The binder covered a surface of a DUF3168 domain-containing protein from Micrococcales that comprised a helix, the loop after it and a neighbouring set of strands. It was a 91-residue minibinder with two helices joined by a long, proline-rich loop. All structures and effects on binding came from computational prediction, and none was measured.

Target sequence: MTMDDATLTRLLCRLLARVPTFEYDVTPPPSGVAVQYGALKAEPDRAVGVRVYSTTDERHLHWRRAQVRIRGAKGSKTDADKIAGIVFAALHGLSREGGISGIRRESMSPNGADTNGREERTDNYIITLDNQESSS

Starting binder sequence: DKAKKLAKALDKMMKANADFNKAYFKYAKDHYGPAALNPKPGPPPSPPFVPFAAPYGLSPVKPPDPKLLKDMEDKYRALERAVDEYRRAAQ

The two are predicted to dock like this:
Amino acid sequence: MTMDDATLTRLLCRLLARVPTFEYDVTPPPSGVAVQYGALKAEPDRAVGVRVYSTTDERHLHWRRAQVRIRGAKGSKTDADKIAGIVFAALHGLSREGGISGIRRESMSPNGADTNGREERTDNYIITLDNQESSS
Amino acid sequence: DKAKKLAKALDKMMKANADFNKAYFKYAKDHYGPAALNPKPGPPPSPPFVPFAAPYGLSPVKPPDPKLLKDMEDKYRALERAVDEYRRAAQ
């Protein structure tokens, strides 16, 4: 049995929460970033939302894609890009993490600012999972 | 002193990240057109691994500019090296 999408999403959130001042299930400090399962909540401004959105399973090869939505501080043109760099440092190139064989950033897209002047972007990650026999 | 080395590595990584983002979006705008600067999310194709996959729903409008591609690739490698240095300094 391969890891389900909800379990993988929570694992990614916990990996991101290893970054100082990134918090999952806890309110971050004012200089920090909220890590959120799925959609970005209205607050706090600085936030990262994680969702697995693509599943490809072959006999010995299990791939997933995760969307990481990133929102920066009000009025900053670059904060979302800075947060994205920290997310990249936390995830890109990891291997053998809790059932993940490998993870790499595949694409990145600016999304413009929302009505509150908070820039958003979407970074997509491709993930190879350990097969059932190698994850025990 | 360790705090100074970690702060320096973080600054270097953040500069490399900014340089890469600038180079990537210049490359992407040229290769895929202005829509690459605000694409909509969607399901990607299912290849094993494709660095710098096309934004969803976009096709190239012209071949990659070799100078923009090389610049982007060089900055990507520099970013990866800077991330490695930052991770080591954070240990």
């Amino acid at each position: 049995m391969t890891m389900d999408d909800a379990t993988l999403t929570r694992l990614l959130c916990r990996l991101l929460a290893r970054v100082p001042t990134f918090e999952y299930d806890v309110t971050p400090p004012p200089s920090g970033v909220a890590v959120q399962y799925g959609a970005l909540k209205a607050e706090p401004d600085r936030a990262v939302g994680v969702r697995v959105y693509s599943t490809t399973d072959e006999r010995h090869l299990h791939w997933r894609r995760a969307q990481v939505r990133i929102r920066g501080a009000k009025g900053s043109k670059t904060d979302a890009d800075k947060i994205a760099g920290i997310v990249f440092a936390a995830l890109h190139g990891l291997s053998r993490e809790g059932g993940i064989s490998g993870i790499r950033r595949e694409s990145m897209s600016p999304n413009g600012a929302d009505t509150n002047g908070r820039e958003e972007r979407t970074d997509n990650y491709i993930i190879t999972l350990d097969n059932q026999e190698s994850s025990s | 002193d360790k705090a100074k080395k970690l702060a320096k590595a973080l600054d270097k990584m953040m500069k490399a990240n900014a340089d890469f983002n600038k180079a990537y979006f210049k490359y992407a705008k040229d290769h895929y057109g202005p829509a690459a600067l605000n694409p909509k999310p969607g399901p990607p194709p299912s290849p094993p691994f494709v660095p710098f996959a096309a934004p969803y729903g976009l096709s190239p409008v012209k071949p990659p500019d070799p100078k923009l591609l090389k610049d982007m690739e060089d900055k990507y490698r520099a970013l990866e090296r800077a991330v490695d240095e930052y991770r080591r300094a954070a240990q």

The binder's first helix lay against target Asp81 to Ala89 and reached Met108 and Pro110, its loop crossed the strands, and its second helix met target Phe88, Ala89 and His92. Each step was compared with the parent sequence, meaning the best design up to that point, and swaps were carried forward only where stated.

With Pro48 to Val applied in the binder loop, predicted binding was greatly reduced. Pro48 had no consistent contact with the target, yet the variant could not be placed reliably. Proline restricts the backbone, so it may have served to hold the loop in shape.

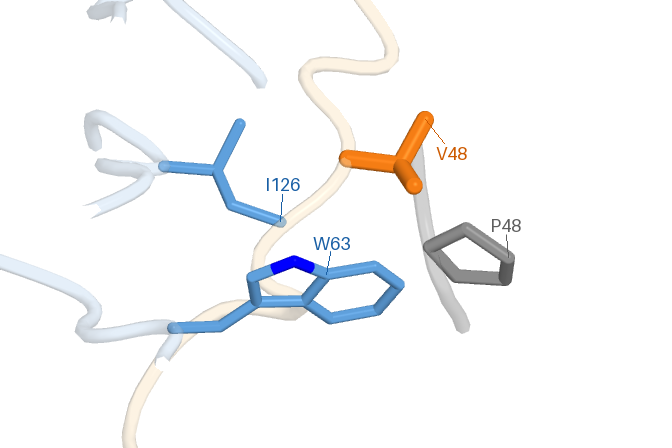
Pro48 to Val is overlaid on the parent pose near target Trp63 and Ile126, with the old side chain gray, the new one orange and target residues blue. Each close-up shows one of several predicted models, with close polar atoms joined by dashes; some don't hold up in repeat predictions, and the text doesn't count them.

Pro41 to Phe and Ala53 to Asp had as their joint consequence a large loss in modelled complex formation. In the parent loop, Pro41 had grazed target Gln67, and Ala53 target Glu106 and Ser107. No dependable complex emerged for the variant. Lost rigidity or repulsion from Glu106 could have been responsible, but the swaps were not separated.

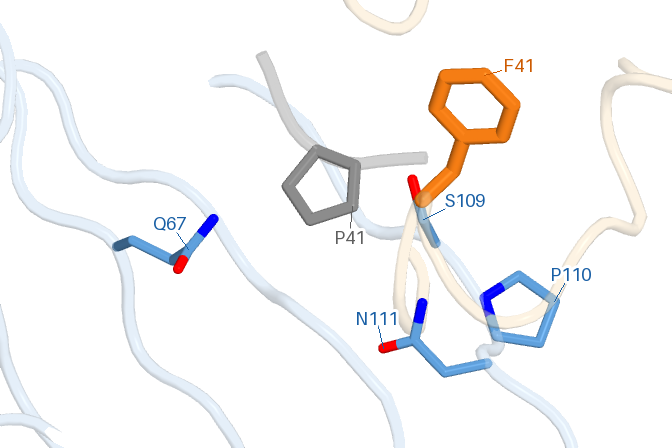
Pro41 to Phe is overlaid on the parent pose beside target Gln67, Ser109, Pro110 and Asn111.

With Pro39 to Gln introduced, the computed affinity fell sharply. This loop proline had rested against target Ser109, whereas the variant's position on the target was uncertain. A flexible, polar glutamine probably replaced neither the ring's compact packing nor its backbone restraint.

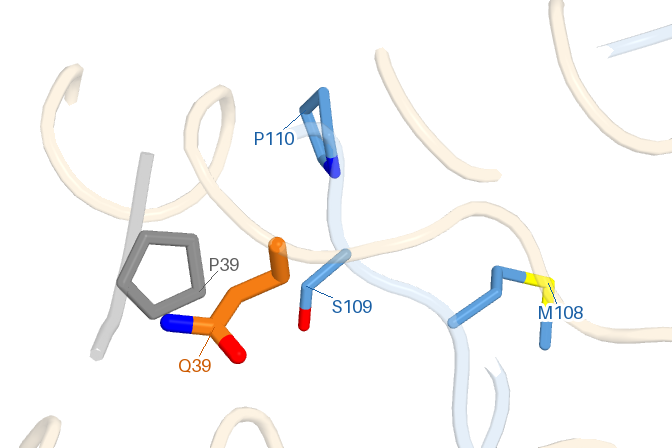
Pro39 to Gln is overlaid on the parent pose beside target Met108, Ser109 and Pro110.

Versus the parent sequence, Pro47 to Gly with Phe49 to Pro was predicted to bind far better, and both swaps were kept. Loop position 47 touched target Trp63 and Arg65 only lightly with either residue. Binder Phe49 had lain against target Arg104 and Ile126, while Pro49 lay against Trp63 and Ile126. Proline rings often stack well on tryptophan, and glycine may have let the loop settle there, although neither swap could be credited alone.

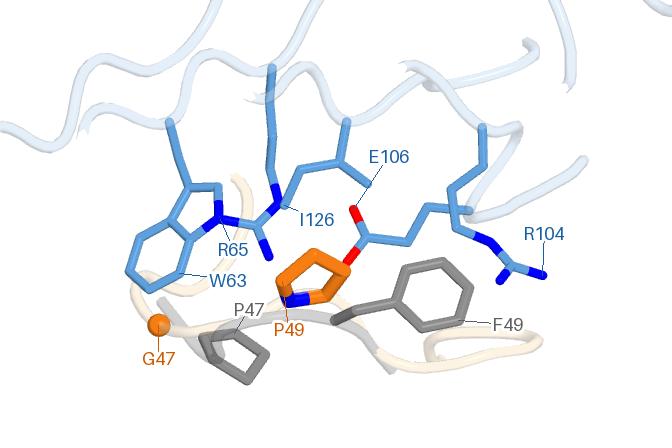
Pro47 to Gly and Phe49 to Pro are shown with target Trp63, Arg65, Arg104, Glu106 and Ile126.

The expected effect of Asn17 to Arg with Leu37 to Val was much weaker binding. Asn17, in the first helix, had hydrogen-bonded to the backbone of target Asp81 and sat against Gly85, while Leu37, in the loop, had only brushed target Pro110. The variant had no well-defined binding mode. Arginine was plausibly too long for so close an approach between helices, though the valine may also have contributed.

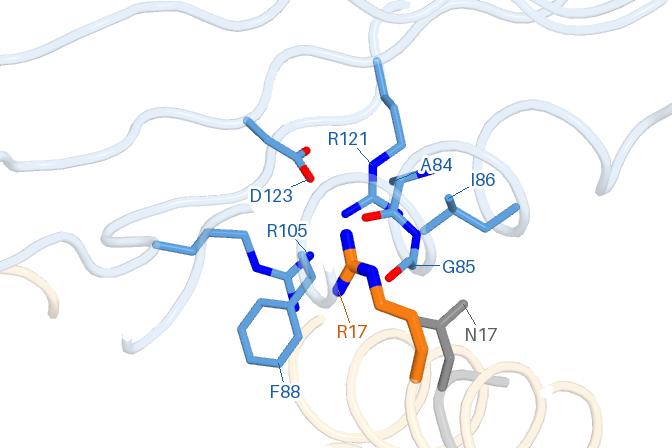
Asn17 to Arg is overlaid on the parent pose among target residues including Gly85, Phe88, Arg105 and Arg121.

Val83 to Ala, in the second helix, amounted to a predicted setback. Alanine still met target Phe88 and Ala89, but presumably covered this hydrophobic patch less fully. Elsewhere, binder Ala53 lost its packing and backbone hydrogen bond with target Glu106, and binder Tyr76 its hydrogen bond to target His92. New packing by binder Met13 on target Gly85 and binder Pro41 on target Asn111 apparently did not compensate.

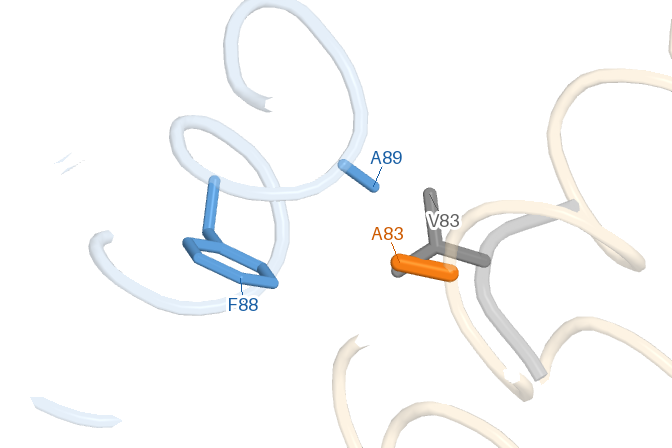
Val83 to Ala is shown with target Phe88 and Ala89.

With Tyr56 to Pro applied in the loop, modelled binding was roughly maintained, and the parent sequence stayed unchanged. Tyrosine had packed against target Tyr53 and Asn124, whereas proline only skimmed Ser109 and Asn124. Either the aromatic contact mattered little or added stiffness offset its loss.

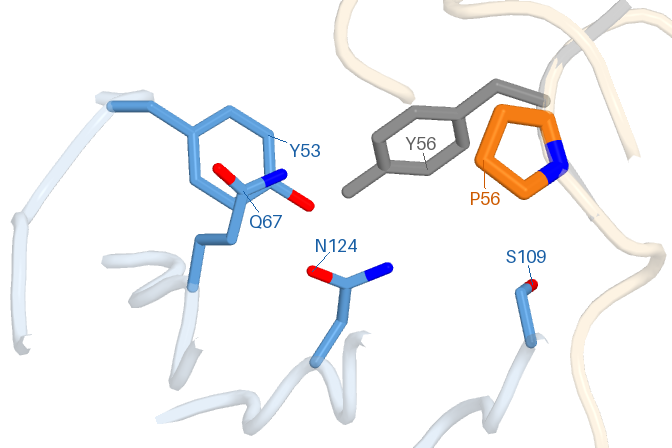
Tyr56 to Pro is shown with target Tyr53, Gln67, Ser109 and Asn124.

The consequence of Asn38 to Met for complex formation was a large predicted loss. The loop asparagine had made glancing contact with target Pro110, Asn111 and Gly112, and methionine retained only that with Pro110. So small a change in contacts did not explain the size of the effect.

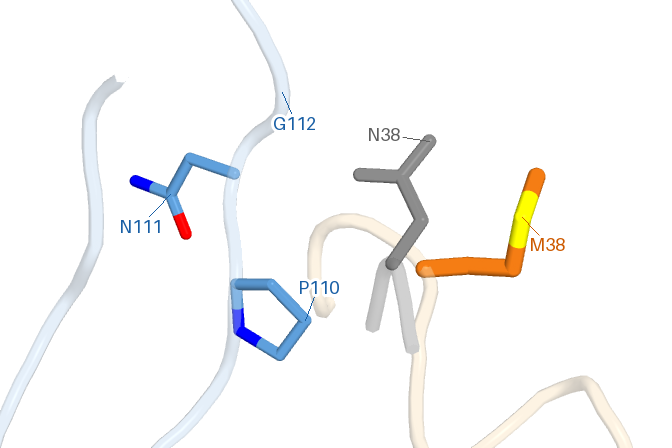
Asn38 to Met is shown with target Pro110, Asn111 and Gly112.

With Pro51 to Glu introduced in the loop, the computed affinity rose, and the swap was carried forward. Proline had lain at the fringe of target Arg104, and glutamate loosely approached Arg104, Arg105 and Glu106. Binder Pro45 also gained packing against target Asn124. A negative charge near the arginines was probably favorable, although no salt bridge was evident at this step.

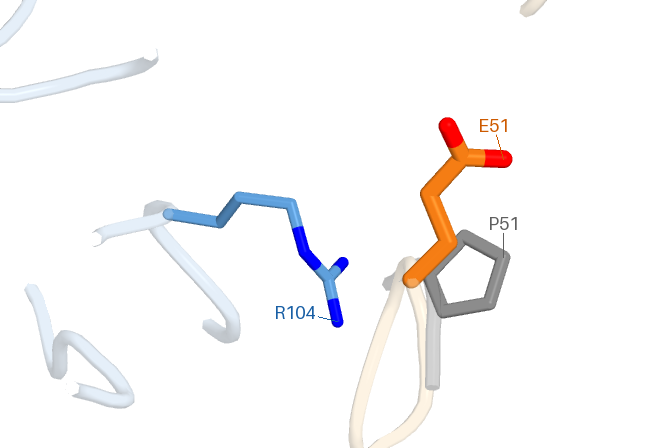
Pro51 to Glu is shown with target Arg104.

Versus the parent sequence, Val50 to Asn was predicted to bind worse. Both residues hydrogen-bonded to target Glu106 through their backbone, so the contacts offered no explanation. Valine's preference for an extended backbone may have suited this stretch of the loop.

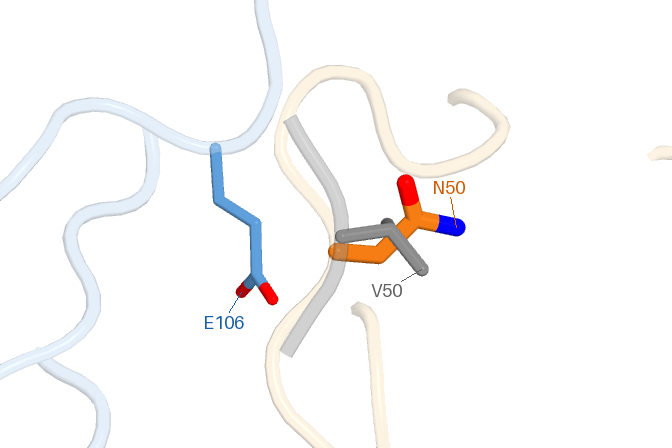
Val50 to Asn is shown with target Glu106.

The expected effect of Tyr76 to Arg with Arg87 to Leu, both in the second helix, was much weaker binding. Tyr76 had leaned on target Phe88 and hydrogen-bonded to His92. Binder Arg87 had hydrogen-bonded to the backbone of target Ala89 and His92 and rested on Leu94. The variant could not be positioned with confidence. Arginine lacks an aromatic ring and leucine cannot donate side-chain hydrogen bonds, so either swap could have loosened this helix's hold.

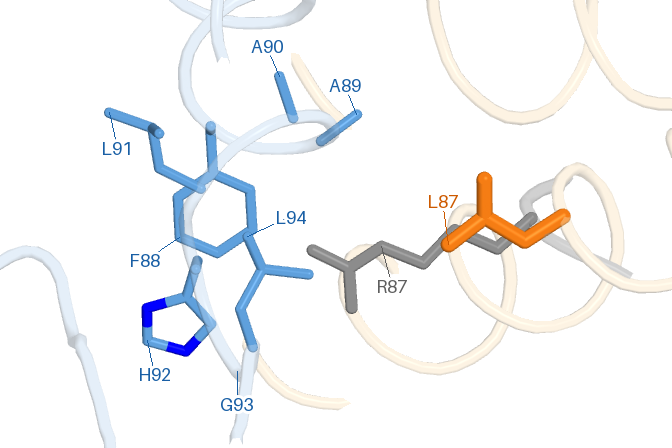
Arg87 to Leu is overlaid on the parent pose beside target Phe88 through Leu94.

Phe25 to Lys, in the first helix, amounted to a predicted improvement and entered the parent sequence. Lysine preserved the packing against target Pro110 and added a salt bridge to Asp81, suggesting that a hydrocarbon stem with a charged tip suited this site. Binder Asn21 gained packing against target Asp81, while binder Asn38 and Pro39 gained hydrogen bonds to target Gly112 and Asn111, respectively. In exchange, binder Tyr56 lost contact with target Ser109 and Thr122, and binder Tyr76 lost its hydrogen bond to target His92.

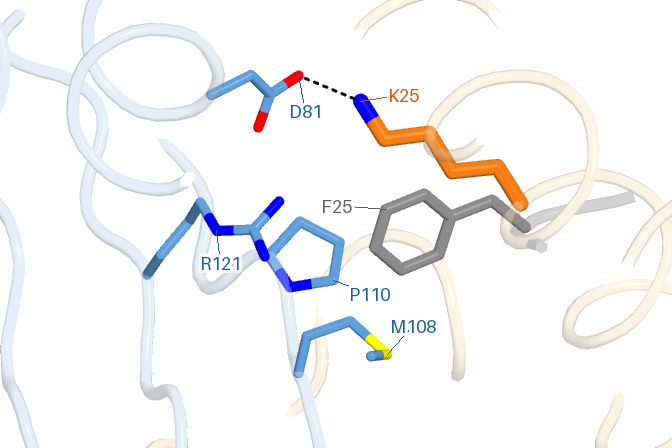
Phe25 to Lys is shown with target Asp81, Met108, Pro110 and Arg121.

With Tyr24 to His and Val83 to Asp applied, one in each helix, predicted binding was greatly reduced. Tyr24 had packed against target Met108 and hydrogen-bonded to its backbone, and Val83 had covered target Phe88 and Ala89. No reliable arrangement was found for the variant. Burying a charge on that hydrophobic patch was probably costly, but the histidine's share was unknown.

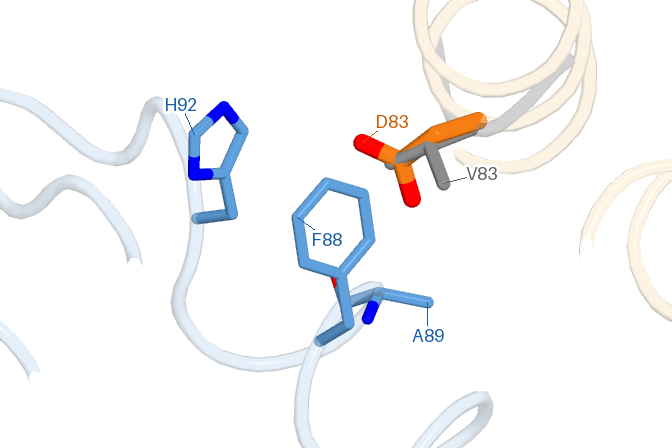
Val83 to Asp is overlaid on the parent pose beside target Phe88, Ala89 and His92.

Asn21 to Val, in the first helix, brought a large loss in modelled complex formation. Valine still lay against target Asp81 but could not reproduce asparagine's hydrogen bond to Arg121, which may have been an important anchor. The binder loop also lost Pro44's packing against target Asn124, Val50's against target Glu106, and Pro48's backbone hydrogen bond to target Arg65, although binder Arg87 gained contact with target Leu94.

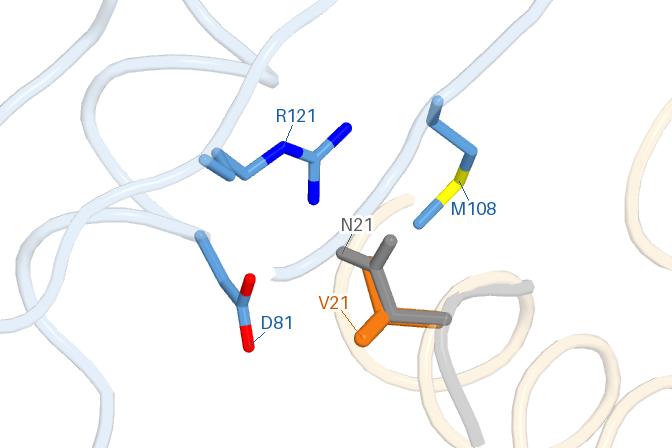
Asn21 to Val is shown with target Asp81, Met108 and Arg121.

With Ser46 to Pro introduced in the loop, the computed affinity fell. Serine had lightly touched target Arg65, while proline made no lasting contact. Arg65 also lost its packing with binder Pro44 and its hydrogen bond to the backbone of binder Pro45. Another ring probably constrained this segment in a less suitable shape.

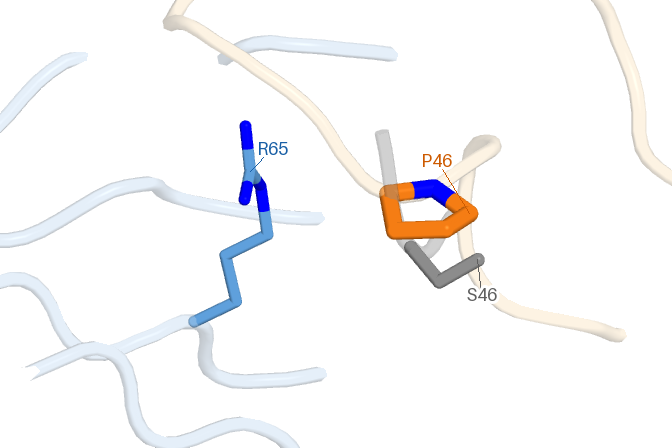
Ser46 to Pro is shown with target Arg65.

Versus the parent sequence, Asn38 to Gly was predicted to bind worse. The hydrogen bond to the backbone of target Gly112 gave way to faint contact with Pro110 and Asn111. Binder Pro39 and Pro41 lost their interactions with target Asn111, as did binder Gly42 with target Gln67, while hydrogen bonds formed from binder Lys40 to target Ser109 and Pro110 and from binder Pro45 to target Tyr53. Together with the methionine result, this suggested that a short polar side chain helped align the loop.

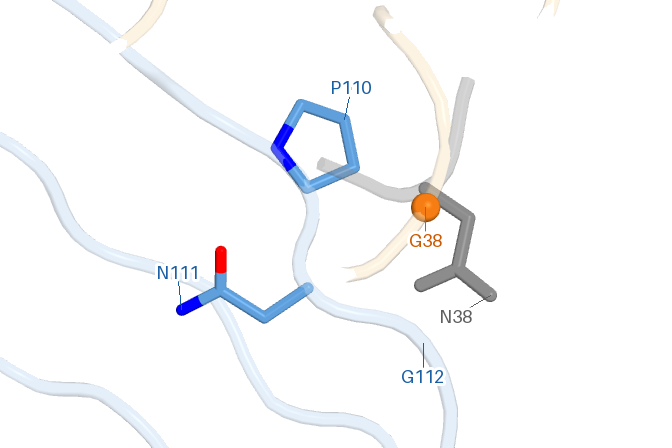
Asn38 to Gly is shown with target Pro110, Asn111 and Gly112.

The best design of the series combined Phe25 to Lys, Pro47 to Gly, Phe49 to Pro and Pro51 to Glu. It was predicted to bind far better than the starting sequence, and its confidently modelled interface included a salt bridge between binder Glu51 and target Arg104.

Best binder sequence: DKAKKLAKALDKMMKANADFNKAYKKYAKDHYGPAALNPKPGPPPSGPPVEFAAPYGLSPVKPPDPKLLKDMEDKYRALERAVDEYRRAAQ

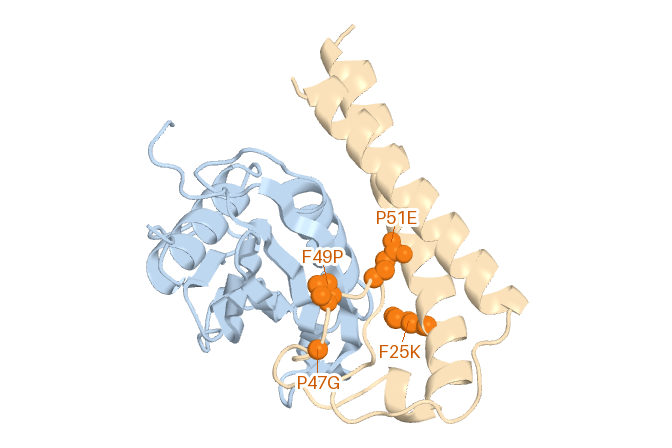
The whole final complex is shown with the target pale blue, the binder pale orange and the side chains that differ from the start as orange spheres.

In the binder's first helix, the predictions favored small hydrogen-bonding side chains, with Asn17 facing the backbone of target Asp81 and Asn21 facing target Arg121, along with a positive charge at position 25 for Asp81. Binder Phe20 and Tyr24 supplied aromatic cover for target Met108. In the second helix, they favored a hydrophobic residue larger than alanine at position 83 against target Phe88 and Ala89, flanked by an aromatic at 76 and a hydrogen-bond donor at 87. Positions 17, 24, 76 and 87 were changed only in paired swaps, and position 20 not at all, so their individual requirements were less certain.

In the binder loop, the predictions favored Asn38 beside target Gly112, prolines at 39 and 48, Gly47 with Pro49 near target Arg65 and Ile126, valine at 50, and an acidic residue at 51 for target Arg104. The changes to avoid were removing the polar side chains at 21 and 38, replacing the prolines at 39 and 48, adding one at 46 and, more tentatively, placing bulk or charge at 17 or 83, where the binder pressed closely against the target helix.